# Mutating a nanobody against a Prevotella intermedia single-stranded DNA-binding protein

The starting design is a 120-residue nanobody that sits mainly against the β-strands of its target, single-stranded DNA-binding protein from Prevotella intermedia. All structures and binding effects here come from computation, not measurement.

Target: MLNAEIIGNLGCDAETRVNNGEKFYTFRVASSYKYVNKKTGEIVTETTWVSIVSRFLSEGILQYLKKGTKVFIRGRLEVKPYYGKDGKEHIGVNITANEVELCGGKSEDQNTETTESTNTNNNKIEDSDEPF

Starting nanobody: EVQLVESGGGLVQPGGSLRLSCAASGFTFGPLAMAWFRQAPGKEREFVAESKSGGGTKYGASVVGRFTMSRDDSKNTVYLQMNSLRAEDTAVYYCAASRFIPEDGGYYYWGQGTLVTVSS

Computed backbone of the complex, before any changes:
């Protein structure tokens, strides 16, 4: 068993697909790690794009899976090479998710930005969700 | 298990034609795109043609106007009709398939390849 946990932001709105009468949901998540270069003082950001498939999402989560939304993903990890049209080999990082959670204890007090402003990942919730 | 099996390669003279086939099986979710790539000895893989779900087709610059990609959904088979073949078309031709996720644009599944040799 090979599992992974990530926190990151959607690169585009999640898509719903149907195959043989079964729904599944697909999206890509940018997961970033920041550190300070001790010699220069510069902030360095390293970003990994991860492709997500999920078979089960509640409507309460799905409606918020828009570009920029910050999410927690846990599931089965698969790392596989692929070739792009550039003829070059790339590394694909894929998770078949069994958990998808919106990051942030956003109040539901009557703001209209739930979908269009991507406030699901609002700037005050980076506290206790760190896996390491 | 996903399998892609190419056939139809062989020896042909310059100016000749060949039709390659690729039979696909084992997909739980159908691929977004099917493609043909080729690789000559000592070279990187080269994109040849792509057929996307929904009907879009693209060709590499070196083959546009000479090669035609098509699909038979009833047989889960894609074809590459290669016309006006040249010596530089000599390569192992690979059938490839994407995953069902559209954003990475990558080809994860590959056949074993079929050799096309164009020589006078």
């Amino acid at each position: 068993m090979l599992n992974a946990e990530i926190i990151g932001n959607l690169g585009c709105d999640a898509e719903t697909r149907v195959n043989n009468g079964e729904k599944f949901y697909t999206f890509r998540v940018a997961s970033s790690y920041k550190y300070v270069n001790k010699k220069t003082g510069e902030i360095v950001t390293e970003t990994t794009w991860v492709s997500i498939v999920s078979r089960f999402l509640s409507e309460g989560i799905l409606q918020y899976l828009k570009k920029g939304t910050k999410v927690f993903i846990r599931g089965r990890l698969e790392v596989k090479p692929y070739y792009g049209k550039d003829g070059k080999e790339h590394i694909g990082v894929n998770i078949t998710a069994n958990e998808v959670e919106l990051c942030g204890g956003k109040s539901e007090d009557q703001n209209t930005e739930t979908t269009e402003s991507t406030n699901t990942n609002n700037n005050k919730i980076e506290d206790s969700d760190e896996p390491f | 298990e996903v399998q892609l099996v190419e056939s139809g390669g062989g020896l042909v003279q310059p100016g000749g034609s060949l039709r390659l086939s690729c039979a696909a099986s084992g997909f739980t979710f159908g691929p977004l795109a099917m493609a043909w790539f080729r690789q000559a000895p000592g070279k990187e893989r080269e994109f040849v043609a792509e057929s996307k779900s929904g009907g879009g087709t693209k060709y590499g610059a070196s083959v546009v106007g000479r090669f035609t990609m098509s699909r038979d959904d009833s047989k889960n088979t894609v074809y590459l009709q290669m016309n006006s073949l040249r010596a530089e078309d000599t390569a192992v031709y690979y059938c490839a398939a994407s995953r069902f996720i559209p954003e990475d644009g990558g080809y994860y599944y590959w056949g074993q390849g079929t050799l096309v040799t164009v020589s006078s």

Numbering is sequential along each chain, with no antibody scheme applied. The binder's CDR1 lies against target Asn19 and Phe24, and its CDR3 reaches from target Arg28 to Tyr83. Its framework and CDR2 meet target residues 83 to 85. Each round mutates the incumbent, the best design so far.

## Round 1: Tyr107Trp

In the Tyr107Trp variant, predicted recognition of the target is poorer than in the incumbent. This CDR3 residue keeps its backbone hydrogen bond with target Tyr83, and the larger ring adds packing there. However, the pose shifts, and binder Phe47 and Glu50 lose their contacts with target Lys85, which may outweigh the gain.

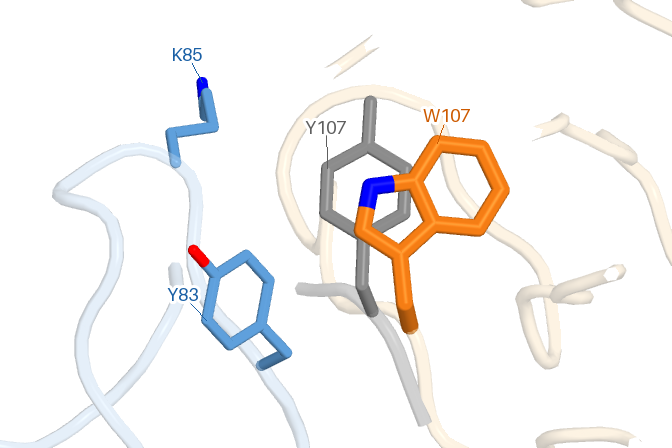
Tyr107Trp with target Tyr83 and Lys85, showing the old side chain in gray, the new in orange and target residues in blue. Dashes in these pictures mark polar contacts in a single prediction; the description keeps to bonds found in a majority of the models.

## Round 2: Pro102His + Gly105Glu

Were the binder to take on Pro102His + Gly105Glu, the expected result would be essentially no change in binding. Both CDR3 positions start at the margin of the interface. His102 gains packing against target Phe27 and Arg28, while Glu105 only grazes target Asn94. The added contact brings no evident benefit, and the incumbent stays.

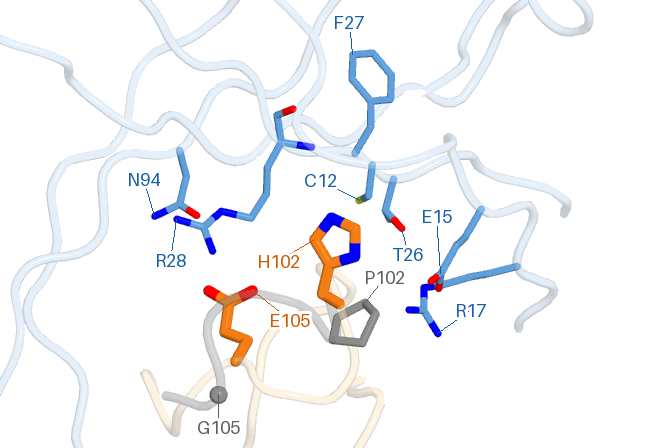
Pro102His + Gly105Glu with target Phe27, Arg28 and Asn94.

## Round 3: Phe29Leu + Arg99Gln + Asp104Leu + Tyr108Asp

In this model, these mutations appear to leave the binder far worse at binding. No reliable pose emerges. In CDR3, Gln99 cannot keep the arginine's salt bridge to target Glu78, and Asp108 removes a ring that lay against target Lys80, Pro81, Tyr82 and Gly92. Either could matter, but neither can be separated from the changes at CDR1 Phe29 and the peripheral Asp104.

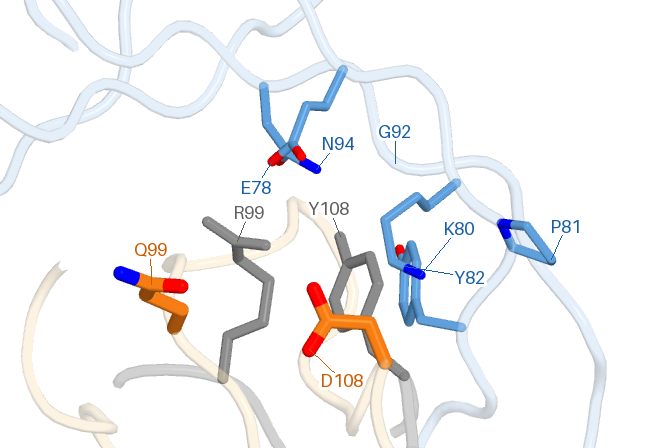
Tyr108Asp and Arg99Gln with target Glu78, Lys80, Tyr82 and Asn94.

## Round 4: Leu32Ile + Glu50Lys + Arg99Lys + Glu103Val

Binding is computed for this combination, which hurts it and leaves the pose uncertain. Leu32Ile in CDR1 and Arg99Lys in CDR3 are conservative, while Glu103Val shortens a CDR3 side chain that touched target Cys12 and Arg28. In CDR2, Glu50Lys puts a positive charge where a salt bridge to target Lys85 stood, so repulsion is one plausible cause.

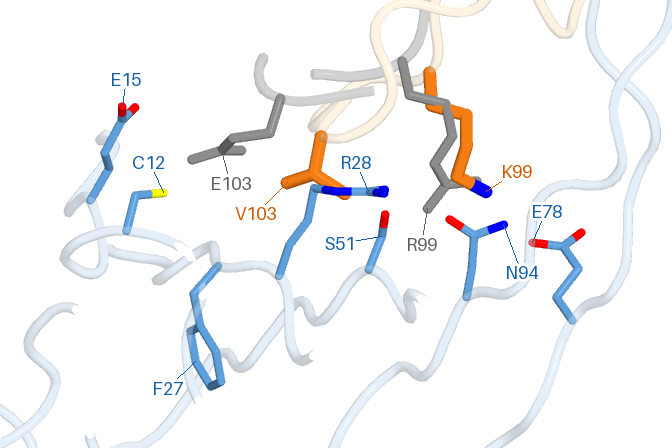
Glu103Val and Arg99Lys laid onto the earlier pose, with target Cys12, Arg28 and Glu78.

## Round 5: Phe29Leu + Tyr107Arg

If Phe29Leu + Tyr107Arg is tested, it is predicted to come out far behind the incumbent. The model cannot place this variant with confidence. Binder Phe29 rested on target Asn19 and Phe24, and Tyr107 bonded to target Tyr83 through its backbone. Arginine could in principle keep that bond, so the contacts do not explain the size of the loss.

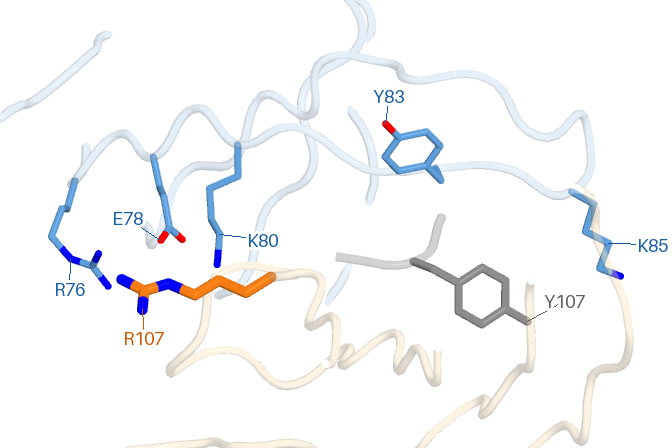
Tyr107Arg laid onto the earlier pose, with target Lys80, Tyr83 and Lys85.

## Round 6: Tyr107Glu + Tyr108Lys

In the Tyr107Glu + Tyr108Lys variant, modelled recognition is far poorer than in the incumbent. Adjacent CDR3 aromatics become flexible, charged residues, and no dependable pose remains. Losing the broad face that Tyr108 presented to target residues 80 to 82 may contribute, as may placing a lysine near target Lys80.

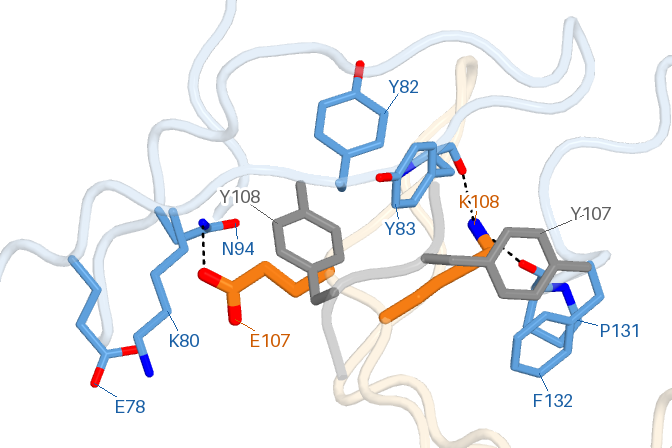
Tyr108Lys + Tyr107Glu with target Lys80, Tyr82 and Tyr83.

## Round 7: Phe29Asn + Asp104Gly

Were the binder to take on Phe29Asn + Asp104Gly, the predicted result would be improved binding. Asn29 in CDR1 keeps contact with target Phe24 but leaves Asn19. Position 104 in CDR3 is marginal before and after. The pose shifts, bringing binder Leu32 onto target Phe24 and Val53 and breaking the salt bridge from binder Arg99 to target Glu78. Smaller side chains and glycine's flexibility may permit a better fit, though neither mutation is isolated. The pair enters the incumbent.

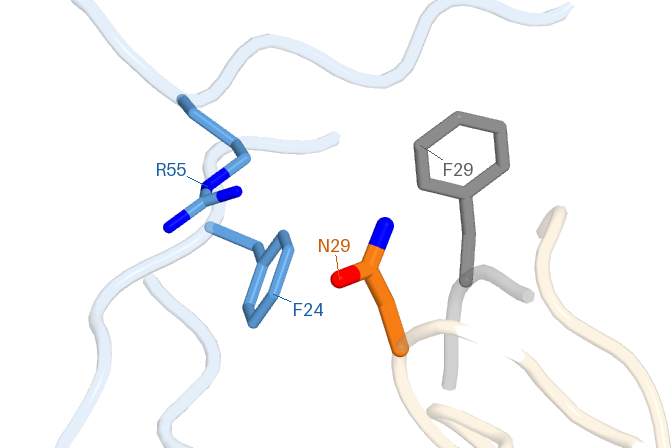
Phe29Asn with target Phe24 and Arg55, the old binder laid onto the new pose.

## Round 8: Glu103Tyr

In this model, Glu103Tyr appears to leave the binder better at binding. The CDR3 glutamate rested against target Arg28, and the tyrosine keeps that contact while also reaching target Trp49. An aromatic ring can lie against both arginine and tryptophan, which probably suits this patch. Binder Phe100 also gains contact with target Ile52. The mutation is carried forward.

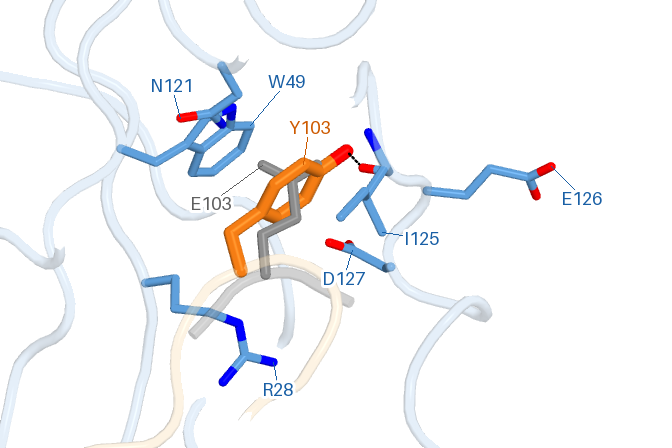
Glu103Tyr with target Arg28 and Trp49, the old binder laid onto the new pose.

## Round 9: Asn29Gln + Phe100Leu + Gly104Glu + Tyr107Asp

Binding is modelled for this set, which hurts it greatly. The binder has no well-defined placement. Phe100 in CDR3 covered target Ser51, Ile52, Val53, Asn94, Ile95 and Thr96, a surface leucine may fill less well. The longer side chain at CDR1 position 29 and the new CDR3 acids, with position 104 near target Glu130, could also contribute.

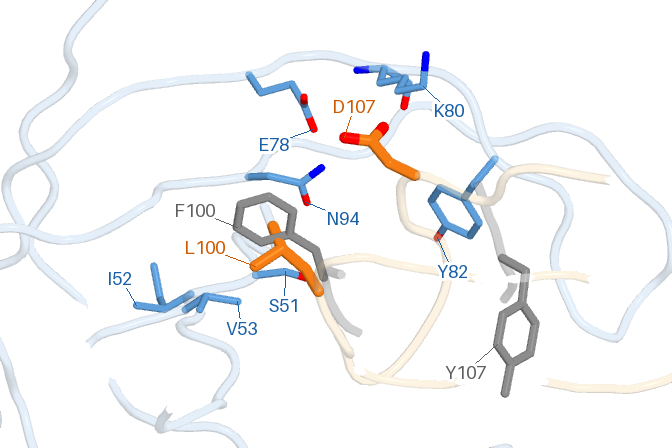
Phe100Leu and Tyr107Asp laid onto the earlier pose, with target Ile52, Val53, Lys80 and Asn94.

## Round 10: Ser53Leu

If Ser53Leu is tested, it is expected to come out behind the incumbent. The CDR2 serine hydrogen-bonded to the backbone of target Val18. Leucine instead packs against target Asn19 and Phe24 and bonds to Arg17 through its own backbone. Binder Asn29 loses target Phe24 and binder Leu32 loses target Val53, suggesting that the added bulk displaces the present CDR1.

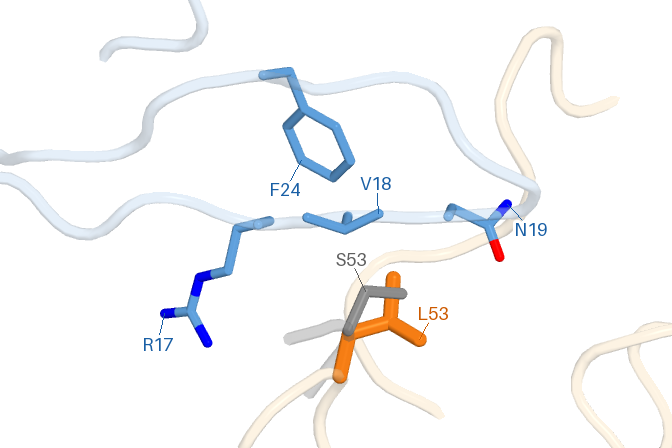
Ser53Leu with target Arg17, Val18, Asn19 and Phe24.

## Round 11: Ser53Leu + Arg99Glu

In the Ser53Leu + Arg99Glu variant, computed recognition is poorer than in the incumbent. Leu53 repeats its contacts from round 10, and CDR3 position 99 only brushes the target with either charge. Binder Asn29 gains a hydrogen bond to target Arg55, but binder Leu32 loses target Phe24 and Val53, again suggesting competition with Leu53.

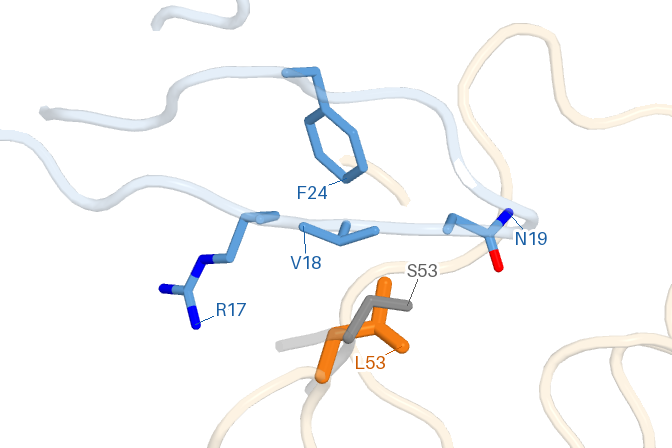
Ser53Leu with target Arg17, Val18, Asn19 and Phe24.

## Round 12: Tyr59Ile + Gly106Val

Were the binder to take on Tyr59Ile + Gly106Val, the predicted result would be a large loss of binding. No trustworthy pose is found. Tyr59 in CDR2 had no steady target contact, and Gly106 in CDR3 only skirted target residues 82 to 84, so the contacts explain little. A branched valine might crowd that strand or restrict the loop's shape.

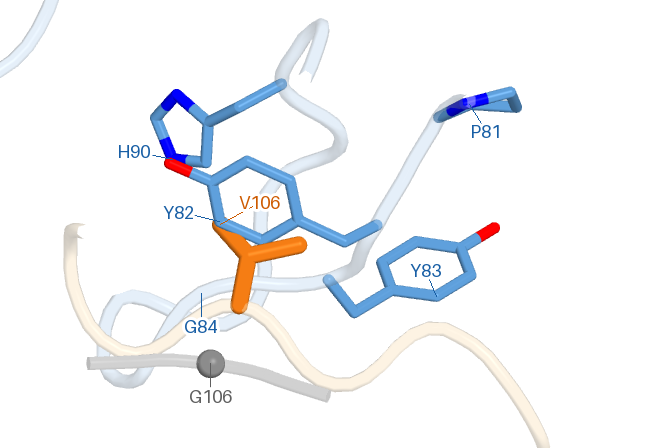
Gly106Val laid onto the earlier pose, with target Tyr82, Tyr83 and Gly84.

## Round 13: Leu32Pro + Lys52Tyr + Ser53Leu + Arg99Glu

In this model, these mutations appear to leave the binder better at binding. Pro32 in CDR1 gives up target Val53 but packs against Arg17, Phe24 and Thr26, while Leu53 shares Arg17 and Phe24. In CDR2, Lys52 had a salt bridge to target Glu130 but sat near the like charge of target Arg17. Tyr52 removes both and lies against target Pro131 and Phe132. Glu99 remains marginal.

The difference from round 11 is Leu32Pro + Lys52Tyr, so one or both account for the reversal. The compact proline may make room for Leu53. All four mutations enter the incumbent.

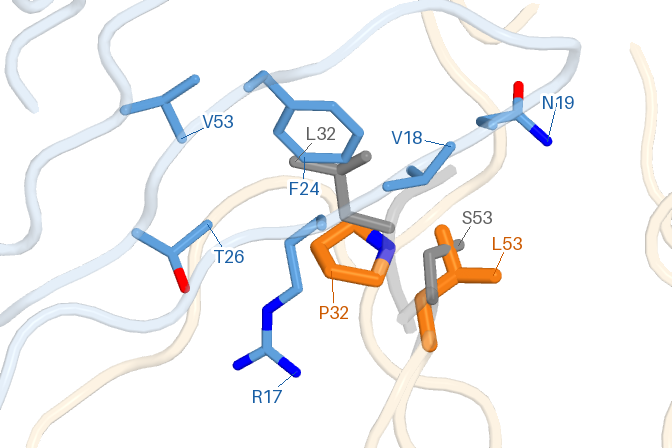
Leu32Pro and Ser53Leu with target Arg17, Phe24, Thr26 and Val53.

## Round 14: Glu50Asp + Phe100Tyr + Gly104Tyr + Tyr107Trp

Binding is computed for this group, which hurts it severely. The pose is unresolved. Asp50 shortens the CDR2 reach toward target Lys85. In CDR3, Tyr100 adds a hydroxyl beside target Ile52 and Val53, and Tyr104 adds bulk where the glycine backbone bonded to target Glu130. Trp107 was already unfavorable alone in round 1, but no single cause is established.

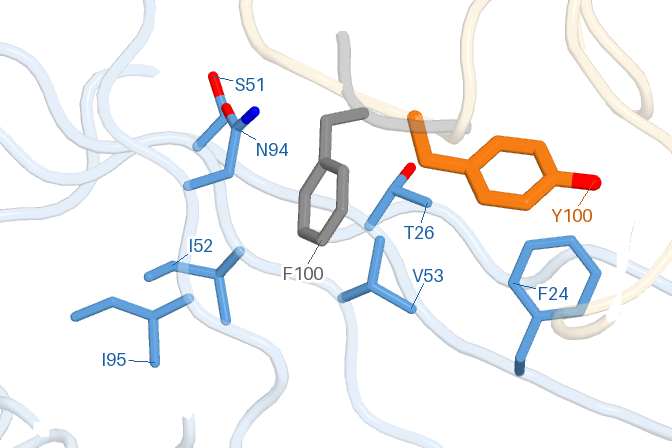
Phe100Tyr laid onto the earlier pose, with target Ile52, Val53 and Ile95.

## Round 15: Glu50Gln

If Glu50Gln is tested, it is predicted to come out behind the incumbent. Glutamine keeps the size of this CDR2 residue but removes its charge. It leaves target Lys85 to pack against target Phe132 and hydrogen-bond to its backbone. Binder Phe47 also loses Lys85, and binder Tyr52 loses Phe132. The salt bridge therefore seems to help organize this side of the interface.

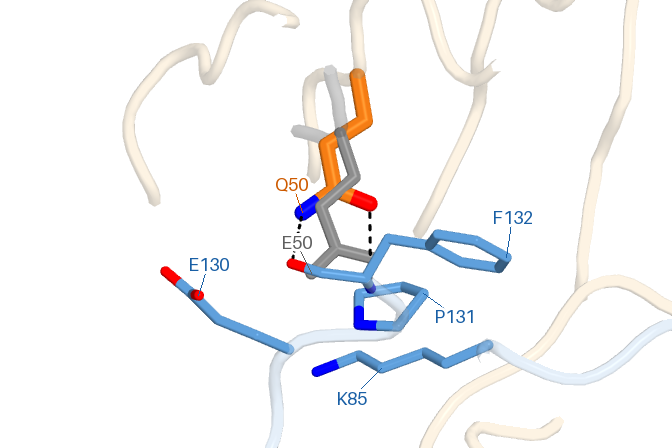
Glu50Gln with target Lys85, Glu130, Pro131 and Phe132.

## Round 16: Leu53Gln + Phe100Asn + Tyr103His + Tyr108Leu

In this variant, predicted recognition is far poorer than in the incumbent. No convincing pose forms. Gln53 makes the CDR2 contact with target Phe24 polar. In CDR3, smaller residues replace Phe100, Tyr103 (which lay against target Trp49, Asn122, Ile125 and Glu130) and Tyr108 (which also hydrogen-bonded to target Asn94). A broad loss of packing is likely, though individual shares are unknown.

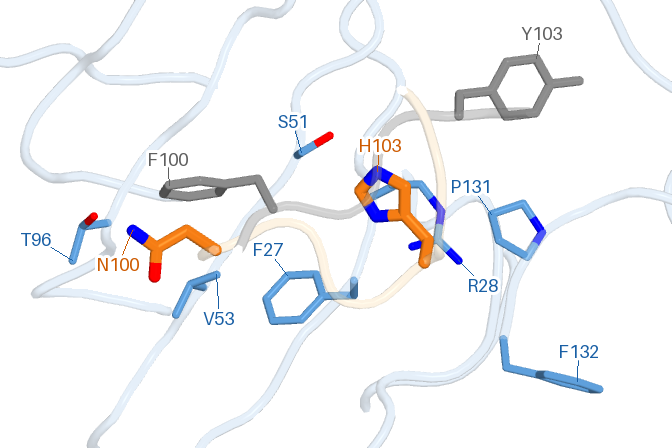
Tyr103His and Phe100Asn laid onto the earlier pose, with target Arg28, Ser51, Val53 and Phe132.

## Round 17: Phe100Val

Were the binder to take on Phe100Val, the expected result would be a large loss of binding. The CDR3 phenylalanine spans target Ser51, Ile52, Val53, Asn94 and Ile95, whereas valine reaches only Val53. Binder Asn29, Pro32 and Tyr52 also lose contacts. Since valine is still hydrophobic, the ring's size and shape appear to be what anchors the binder here.

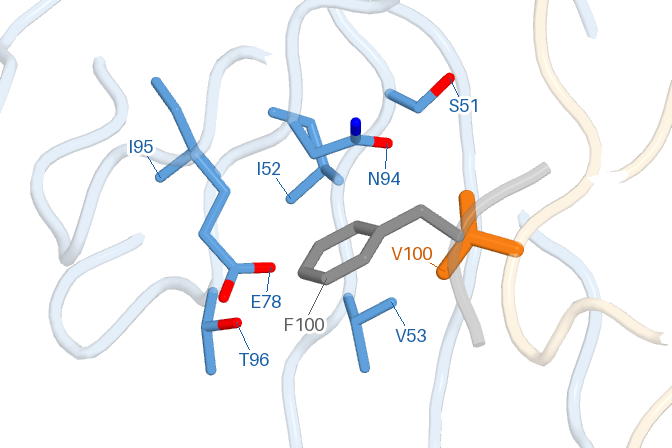
Phe100Val with target Ser51, Ile52, Val53, Asn94 and Ile95.

## Round 18: Asn29Ile + Gly56Ala + Phe100Asp + Tyr108Glu

In this model, these mutations appear to leave the binder far worse at binding. Its position on the target is undetermined. Ile29 in CDR1 cannot make asparagine's side-chain hydrogen bond to target Arg55, and Gly56 in CDR2 only skimmed target Phe132. Acids replace both CDR3 rings, which would be costly to bury. Round 17 suggests that losing Phe100 could suffice.

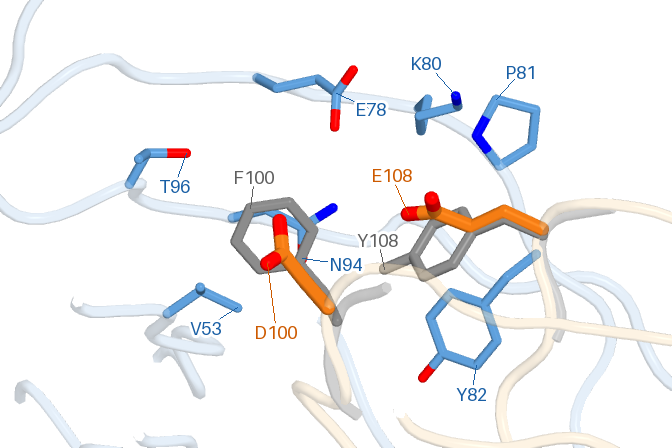
Phe100Asp and Tyr108Glu laid onto the earlier pose, with target Val53, Lys80, Tyr82 and Asn94.

## The final design and what the target favors

The best design is the one from round 13, carrying Phe29Asn + Leu32Pro + Lys52Tyr + Ser53Leu + Arg99Glu + Glu103Tyr + Asp104Gly. It is predicted to bind far better than the start, with a confidently modelled interface.

Final nanobody: EVQLVESGGGLVQPGGSLRLSCAASGFTNGPPAMAWFRQAPGKEREFVAESYLGGGTKYGASVVGRFTMSRDDSKNTVYLQMNSLRAEDTAVYYCAASEFIPYGGGYYYWGQGTLVTVSS

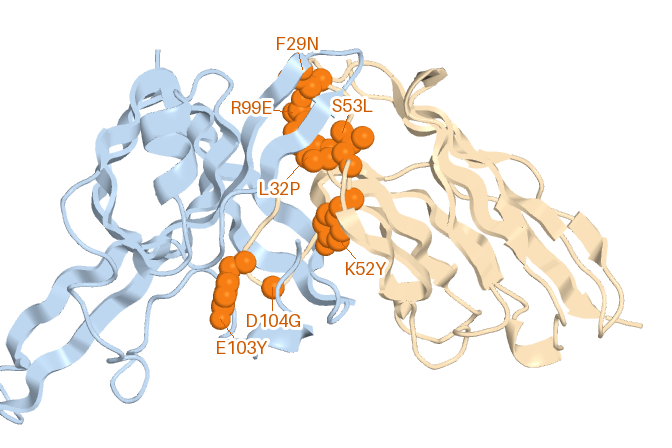
The final complex, with the target in pale blue, the binder in pale orange and side chains that differ from the start as orange spheres.

The predictions favor an aromatic CDR3. Single mutations support binder Phe100 on the strands around target Val53 and Ile95, and binder Tyr103 beside target Trp49. Binder Tyr108 covers target residues 80 to 82, and every variant lacking it fares far worse, although always with other mutations present. At binder position 107, whose backbone pairs with target Tyr83, tyrosine is preferred to tryptophan.

Outside CDR3, the predictions favor glutamate at binder position 50 to pair with target Lys85. Binder Pro32 and Leu53 share target Arg17 and Phe24, and binder Tyr52 meets target Pro131 and Phe132, but these are supported only as a group. The same holds for the small, polar Asn29 and flexible Gly104.

The changes to avoid, on these predictions, are shrinking Phe100, neutralizing Glu50, adding Leu53 without its accompanying mutations, and probably replacing the CDR3 rings with charged residues.